# Tuning an antibody Fv against a winged helix-turn-helix protein

The target is a winged helix-turn-helix domain-containing protein from Bacillaceae, possibly a single domain of it. The site is a largely helical surface with hydrophobic patches, bordered by loops.

Target sequence: MLVNETSTIPLSRIQFRLLHCLAVHNGRPVSKANLIKYAWGEEGFATKNALYVYINRLRQLVEKDVKRPKHILCLRKEGYILYPKH

Starting Fv: VH: QVQLVQSGAEVKKPGSSVKVSCKASGGTISNLDIGWVRQAPGQGLEWVGSVFPLRGSTNYARKFQGRVTITADKSSNIAYMELTSLRFEDTAVYYCARGLMRNVLGIPLPYLGGMDVWGQGTTVTVSS VL: QSALTQPPSASGSPGQSVTISCTGTYNNIGGGLYVSWYQQHAGKVPKLMIFEDSKRPSGVPDRFSGSKSGNTASLTVSGLQAEDEADYYCSSYNFDTERSVFGGGTKLTVL

Co-folded model of the target and the binder:
Amino acid sequence: MLVNETSTIPLSRIQFRLLHCLAVHNGRPVSKANLIKYAWGEEGFATKNALYVYINRLRQLVEKDVKRPKHILCLRKEGYILYPKH
Amino acid sequence: QVQLVQSGAEVKKPGSSVKVSCKASGGTISNLDIGWVRQAPGQGLEWVGSVFPLRGSTNYARKFQGRVTITADKSSNIAYMELTSLRFEDTAVYYCARGLMRNVLGIPLPYLGGMDVWGQGTTVTVSS
Amino acid sequence: QSALTQPPSASGSPGQSVTISCTGTYNNIGGGLYVSWYQQHAGKVPKLMIFEDSKRPSGVPDRFSGSKSGNTASLTVSGLQAEDEADYYCSSYNFDTERSVFGGGTKLTVL
Repeated sequence: MLVNETSTIPLSRIQFRLLHCLAVHNGRPVSKANLIKYAWGEEGFATKNALYVYINRLRQLVEKDVKRPKHILCLRKEGYILYPKH
Repeated sequence: QVQLVQSGAEVKKPGSSVKVSCKASGGTISNLDIGWVRQAPGQGLEWVGSVFPLRGSTNYARKFQGRVTITADKSSNIAYMELTSLRFEDTAVYYCARGLMRNVLGIPLPYLGGMDVWGQGTTVTVSS
Repeated sequence: QSALTQPPSASGSPGQSVTISCTGTYNNIGGGLYVSWYQQHAGKVPKLMIFEDSKRPSGVPDRFSGSKSGNTASLTVSGLQAEDEADYYCSSYNFDTERSVFGGGTKLTVL
């Protein structure tokens, strides 16, 4: 899919890596530990609470209703999953 | 539609440097994922590195780390690959190519590994 | 050696099917990494045939198909035609390192 310019919607490095990791897994869950490792890297530190904060920030950009997410869902004991509209 | 046009052939001596250009048309270079791939005579394709200016990221194959610099100049709409300390084995055709991107919830993400638009190639010959 | 192993050659007669393998490790294929396939005729630039393991770009005939199982990706060319004679390369992208690798290539001969 060809995409348009997105210079008007900046993402933080962490938000970008979280979304990218979820998208690459293409509808498969990604554990919280793996998301933290991917987004913050080997030398970065993050708690599960920090992950939660950043997931919610990402939801604010992509969900119509953050309280009822349809795209970025948390699956108990499995982590997070992305359901893209495409 | 995006097209990539590369600079002309170069003959270089061992120990010197080469800077290959890749001009985009039909698109803005800062929004493209540009990869560089080389092919020595009679050999296979070898990934050199890439630049994704929108994220501000540049990545290089480990073999070239320390000798290659890949950049993009927004004002000229040109990406560059510079390879230093040239050796005879650096003789190859160097391609630039656009990586495929997926729009995920309005945000473009690179596929990285799927390159659909290729430049014509630039022959670099390293000879004494 | 290439990080992705392909047979150096493959062949088939017109109308037959040929499958080219691309074998790596968990870190470059099996861990959910996307595989792409390229066709290159002699003296020409590479052409993307398959991306995201099994998807075809517009204009690529459906007789070219890709699949992936475990650490092995496969390109199958069915209904083999003379113009399919070319070199074929697999490639994968490691999302964690943000680096790509190519296989060593397979020369496909149409008999």

All structures and binding outcomes here are computational predictions, with nothing measured at the bench. Numbering runs sequentially along each chain; antibody residues carry VH or VL, and unprefixed residues belong to the target.

Initially, CDR-H3 lies across Phe16, Leu19, His20 and Ala23, with CDR-H2 also against Phe16 and the VL loops reaching Arg17, Val24 and Tyr38. Each variant is built on and compared with the template, meaning the best design so far.

## The Phe16 helix and its VL flank

VH L109W changes a CDR-H3 leucine that rests against Phe16, Leu19 and His20. The predicted effect is strongly negative. The Fv can no longer be placed reliably, probably because an indole is too bulky for the space against this helix.

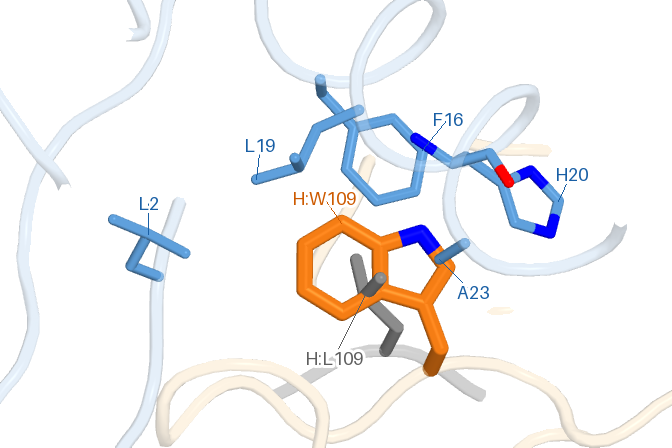
VH L109W near Phe16, Leu19 and His20, with the old side chain gray, the new one orange and target residues blue. Each close-up shows one of several predicted models, with close polar atoms joined by dashes; a bond that most other predictions lack is treated as absent in the text.

VL G32R replaces a CDR-L1 glycine that only grazes Arg28. It scores about level with the template and is not kept. The arginine brushes His25, and as the Fv shifts, new VH contacts with Ile9, Phe16 and Arg17 may offset the lost salt bridge between VL Glu98 and Arg17.

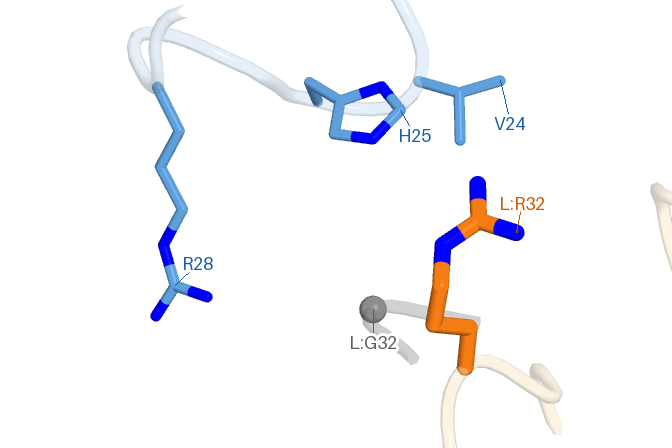
VL G32R beside Val24, His25 and Arg28.

VH L54I and VH P110S come together. VH Leu54 has no consistent partner, whereas VH Pro110 lies against Phe16 and His20 and hydrogen bonds to the latter through its backbone. The pair is computed to be unfavorable. No dependable binding mode emerges; losing proline's rigidity may loosen CDR-H3, though neither mutation is tested alone.

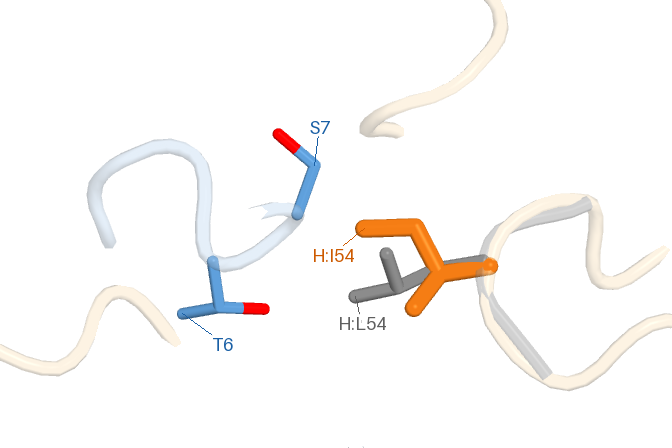
VH L54I overlaid on the template's pose, near Thr6 and Ser7.

VH P110L changes the same proline, alongside VL F95Y in CDR-L3, where the phenylalanine contacts Cys21, Val24 and Tyr38 and its backbone hydrogen bonds to Tyr38. This variant scores far below the template. Its placement is uncertain, and either the missing proline or an awkwardly buried hydroxyl could be responsible.

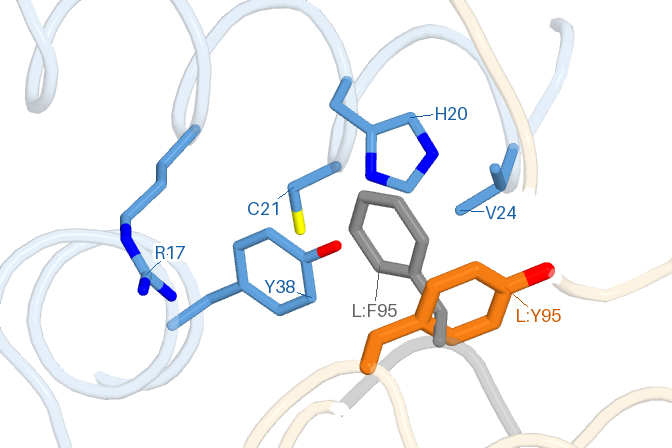
VL F95Y among Cys21, Val24 and Tyr38.

VL F95H alters that phenylalanine alone. The predicted effect is roughly neutral, so the starting Fv remains the template. In a shifted pose, histidine keeps only the packing against Tyr38, suggesting that the other contacts are dispensable at this stage.

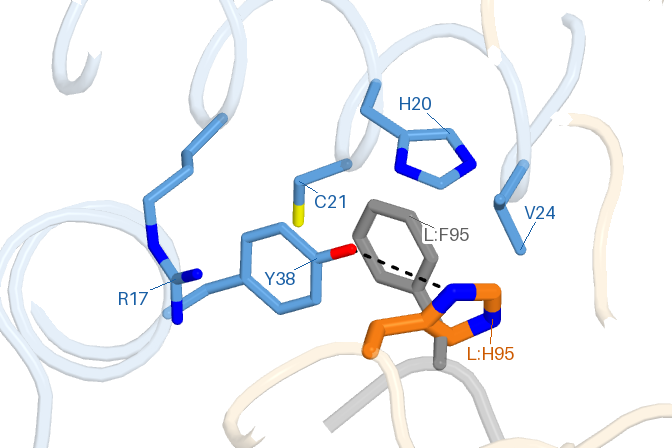
VL F95H with Cys21, Val24 and Tyr38.

## The CDR-H3 tip and the target's N-terminal loop

VH I107Y changes an isoleucine touching Leu11 and Leu19, while VL D96Q changes an aspartate against Tyr38. Together they are predicted to stabilize the complex, and both enter the template. The Fv repositions, and the tyrosine retains both leucine contacts while hydrogen bonding to Ser7 and the Ile9 backbone. The glutamine only skims the surface around Tyr38. Adding polar anchoring to hydrophobic packing is a plausible explanation, but the two contributions cannot be separated.

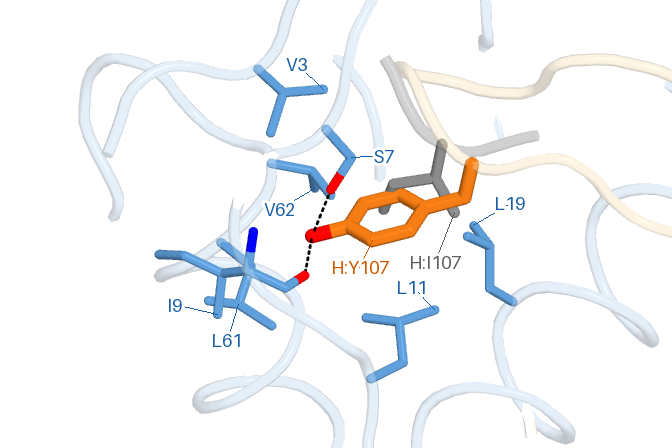
VH I107Y with Ser7, Ile9, Leu11 and Leu19.

The next variant combines VH R55D, VH L105H, VH L109Y and VL F95V. VH Arg55 hydrogen bonds to the Leu11 and Ser12 backbones and touches Phe16, while VH Leu105 nestles among Val62, His71 and Pro84. VH Leu109 still meets the Phe16 helix, and VL Phe95 meets Tyr38. The combination is computed to be highly unfavorable. No clear pose results, perhaps because several packing sites are disturbed at once.

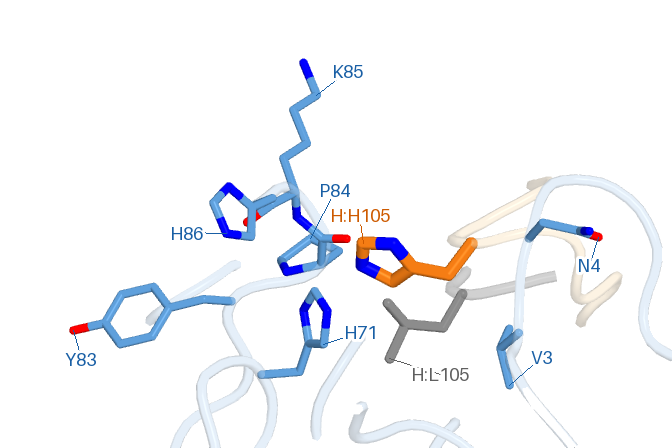
VH L105H superimposed on the template's pose, near His71 and Pro84.

VH F52W, VH V104E, VH G106T and VL Y93L are tried as a set. VH Phe52 contacts Phe16, VH Val104 covers Leu19 and Ala23, VH Gly106 skims Val3 through Glu5, and VL Tyr93 has no regular contact. The predicted effect is large and negative. The docking is unresolved, but a carboxylate facing nonpolar Leu19 and Ala23 is a reasonable suspect, since burying a charge is costly.

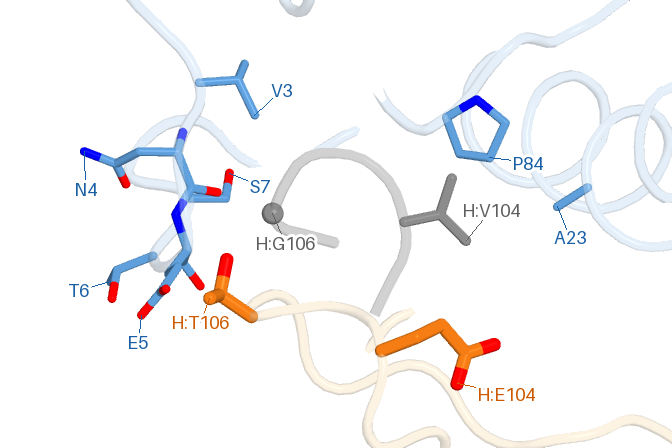
VH V104E and VH G106T overlaid on the template's pose, with Val3, Asn4, Glu5 and Ala23.

VH S57T and VH N59S alter CDR-H2 residues without stable contacts, accompanied by VH G106V at that same glycine and VH Y107F at the tyrosine bonded to Ser7 and Ile9. The variant is predicted to destabilize the complex greatly. It has no trustworthy pose. Phenylalanine lacks the hydrogen-bonding hydroxyl, and valine may resist a turn that glycine permits, so either could contribute.

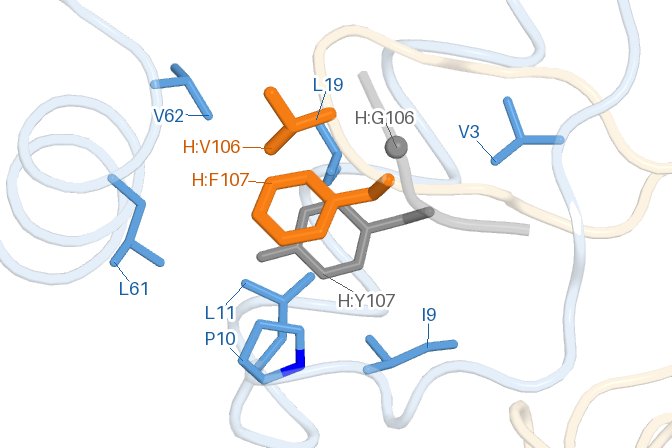
VH Y107F and VH G106V near Val3, Ile9, Leu11 and Leu19.

## CDR-L1 and the central helix

VL L33M changes a CDR-L1 leucine with no persistent target contact. It scores above the template and is carried forward. Methionine has no steady partner either, so direct contacts do not explain the gain. The pose does move: VH Leu54 reaches Phe16 and VH Arg55 hydrogen bonds to Arg17 and Tyr38, while some other packing on Phe16 and Val24 disappears.

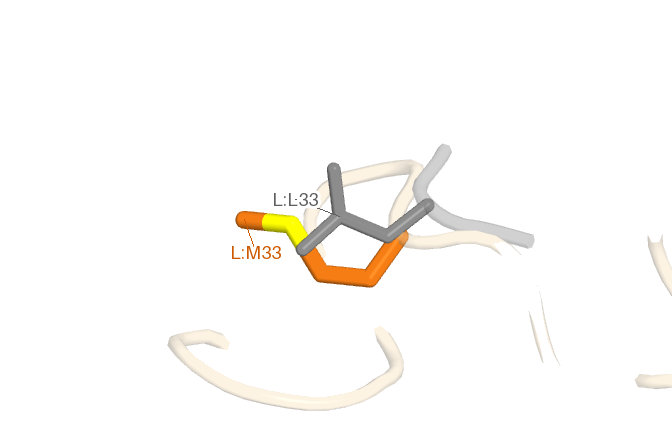
VL L33M, with the previous Fv superimposed on the new pose.

VH R55L, VH G99Q, VH L109M and VH L112H follow. VH Arg55 now engages Arg17 and Tyr38, VH Gly99 has no steady partner, VH Leu109 touches Phe16, Leu19 and His20, and VH Leu112 lies against His20 and Val24. The set is computed to be favorable, and all four join the template.

VH Leu55 settles against Phe16, displacing or at least replacing the contacts of VH Phe52 and VH Leu54. VH Met109 keeps its predecessor's partners, VH His112 makes only glancing contact, and VH Gln99 stays unengaged. In the shifted pose, the backbones of VL Gly30 and VL Gly32 hydrogen bond to Arg28 and Asn26, respectively, and VL Met33 meets His25. Flexible aliphatic packing and a better seated CDR-L1 may both help, though no single mutation can be credited.

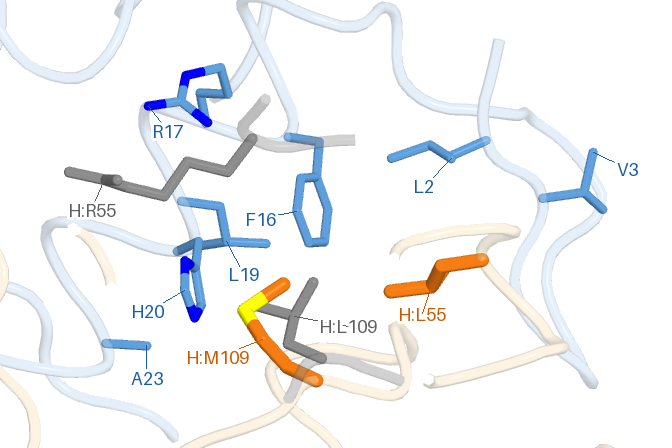
VH L109M and VH R55L around Phe16, Arg17, Leu19 and His20.

Another variant joins VH Y107F and VH P108K with VL G30D and VL G32Q. The tyrosine contacts Ser7, Leu11 and Leu19 and bonds to the Ile9 backbone, the proline grazes Phe16, and the glycines hold Arg28 and Asn26. It scores far below the template. The Fv shifts, bringing CDR-H3 against the target's N-terminus without the Ile9 hydrogen bond, and both mutated VL positions disengage. Losing anchors at both edges probably outweighs the new contacts.

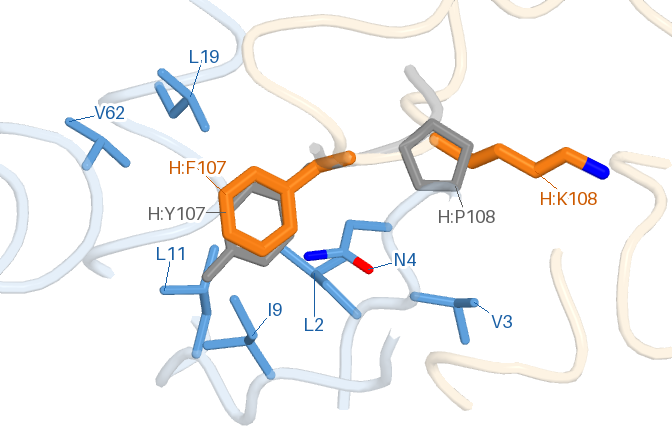
VH Y107F and VH P108K with Leu2, Val3, Ile9 and Leu11.

VL G32S changes only the glycine whose backbone bonds to Asn26. The predicted effect is negative. Serine merely brushes Arg28, the backbone bonds to Asn26 and Arg28 vanish, and VL Tyr93 releases Val24 and Tyr38. Since arginine is tolerated here in the starting Fv, glycine seems to matter only once CDR-L1 sits close to the target.

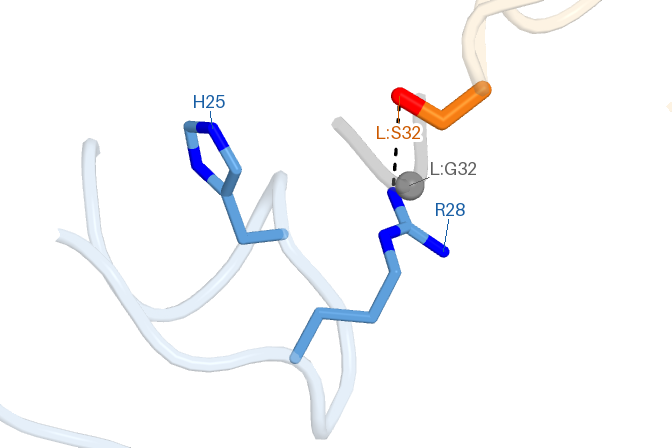
VL G32S next to His25 and Arg28.

## Along CDR-H3 and its neighboring loops

VH L105N puts a similarly sized amide in place of the leucine among Val62, His71 and Pro84. It is predicted to destabilize the complex substantially. Asparagine touches Val62 and hydrogen bonds to its backbone but gives up His71 and Pro84, and VH Pro110 loses its bond to His20. The new hydrogen bond apparently cannot repay the lost hydrophobic packing.

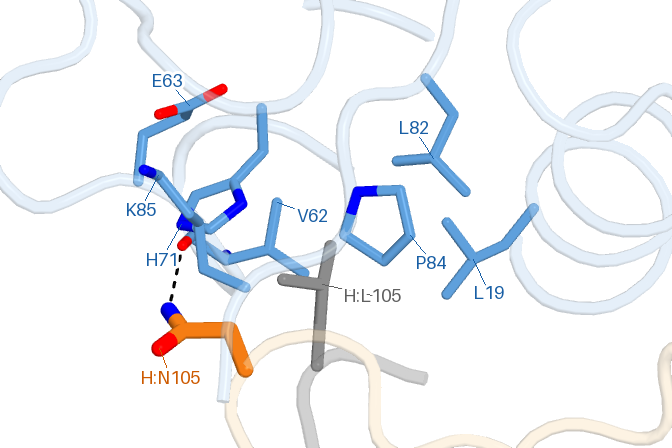
VH L105N amid Val62, His71 and Pro84.

VH Y107L and VH M109F are combined with VL Y93R and VL F95R. The original VH residues grip the Ile9 loop and the Phe16 helix. VL Tyr93 touches Val24 and hydrogen bonds to Tyr38, while VL Phe95 contacts His25, Asn34 and Tyr38. The result is computed to be very unfavorable. Without a reliable pose the cause is uncertain, although every variant with an aromatic at VH position 109 fares badly.

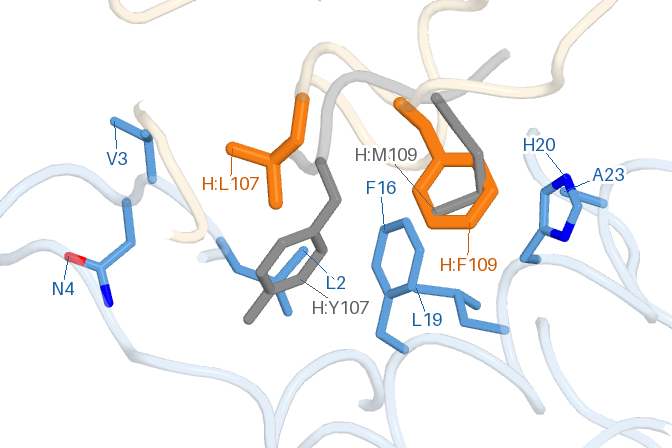
VH Y107L and VH M109F near Phe16, Leu19, His20 and Ala23.

VH Y111N replaces a CDR-H3 tyrosine that just reaches Val24. The predicted effect is positive, and the mutation enters the template. Asparagine makes no lasting target contact, so the contacts offer no explanation; an effect on loop conformation is possible.

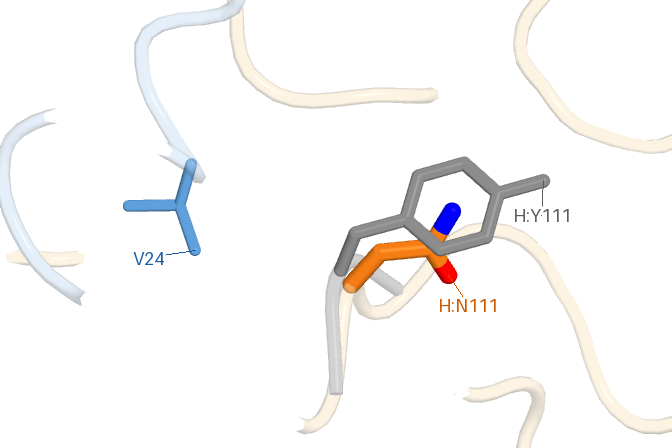
VH Y111N shown with Val24.

VH L54K and VH Y107L change a leucine without a steady partner and the tyrosine that lies along Thr8, Ile9, Leu11 and Leu19, bonded to the Ile9 backbone. The pair scores far below the template. VH Leu107 touches Leu11 and Phe16 but lacks that bond, VH Lys54 only grazes Thr6, and the bonds from VH Pro110 to His20 and VL Tyr93 to Tyr38 disappear. Losing the tyrosine is the likelier cause, though the lysine may contribute.

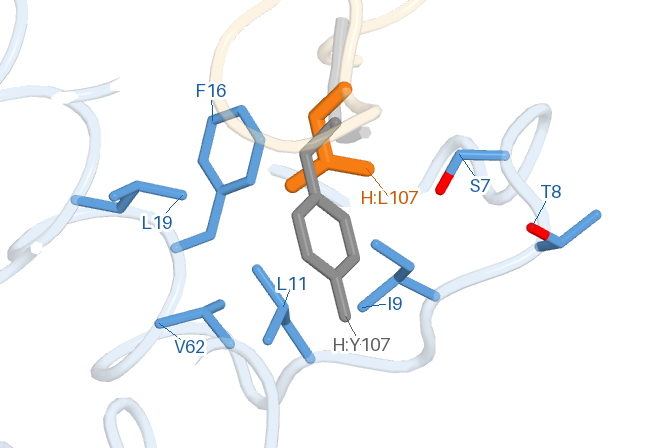
VH Y107L with Thr8, Ile9, Leu11, Phe16 and Leu19.

## The whole interface

The best design is the template reached with VH Y111N, and it scores far above the starting Fv. It carries VH R55L, G99Q, I107Y, L109M, Y111N and L112H, plus VL L33M and D96Q, and its interface is predicted with confidence.

Final Fv: VH: QVQLVQSGAEVKKPGSSVKVSCKASGGTISNLDIGWVRQAPGQGLEWVGSVFPLLGSTNYARKFQGRVTITADKSSNIAYMELTSLRFEDTAVYYCARQLMRNVLGYPMPNHGGMDVWGQGTTVTVSS VL: QSALTQPPSASGSPGQSVTISCTGTYNNIGGGMYVSWYQQHAGKVPKLMIFEDSKRPSGVPDRFSGSKSGNTASLTVSGLQAEDEADYYCSSYNFQTERSVFGGGTKLTVL

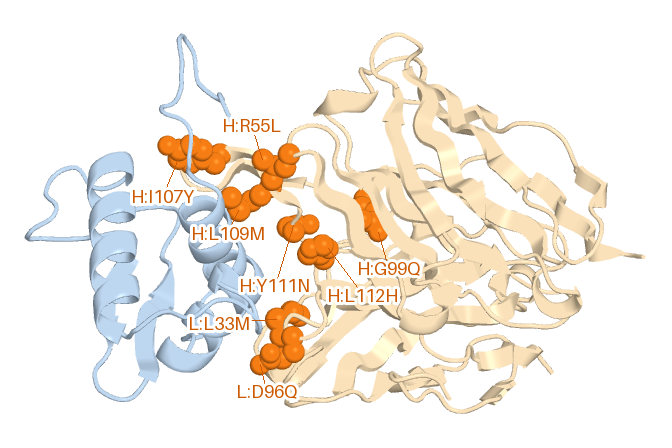
The final complex, with the target pale blue, the Fv pale orange and side chains that differ from the start as orange spheres.

The predictions favor an aliphatic core: VH Leu55 against Phe16, VH Val104 over Leu19 and Ala23, VH Leu105 among Val62, His71 and Pro84, and methionine or leucine at VH position 109. They also favor tyrosine at VH position 107, which combines packing with a hydrogen bond to the Ile9 backbone, and VH Pro110, whose backbone holds His20. Both of those preferences rest on combined mutations.

On the more polar flank, the favored arrangement has VL Gly30 and VL Gly32 presenting their backbones to Arg28 and Asn26, with VL Met33 over Val24 and His25 and VL Tyr34 against Asn26. Aromatic VL Tyr93 and VL Phe95 engage Tyr38, while VL Gln96 hydrogen bonds to Asn34 and VL Glu98 pairs with Arg17.

Single mutations argue most clearly against tryptophan at VH position 109, a polar residue such as asparagine at VH position 105, and a side chain at VL position 32 once that loop is seated. Combined variants add weaker warnings against other aromatics at VH position 109, charge at VH position 104, branched replacements for VH Gly106, and giving up VH Tyr107 or VH Pro110.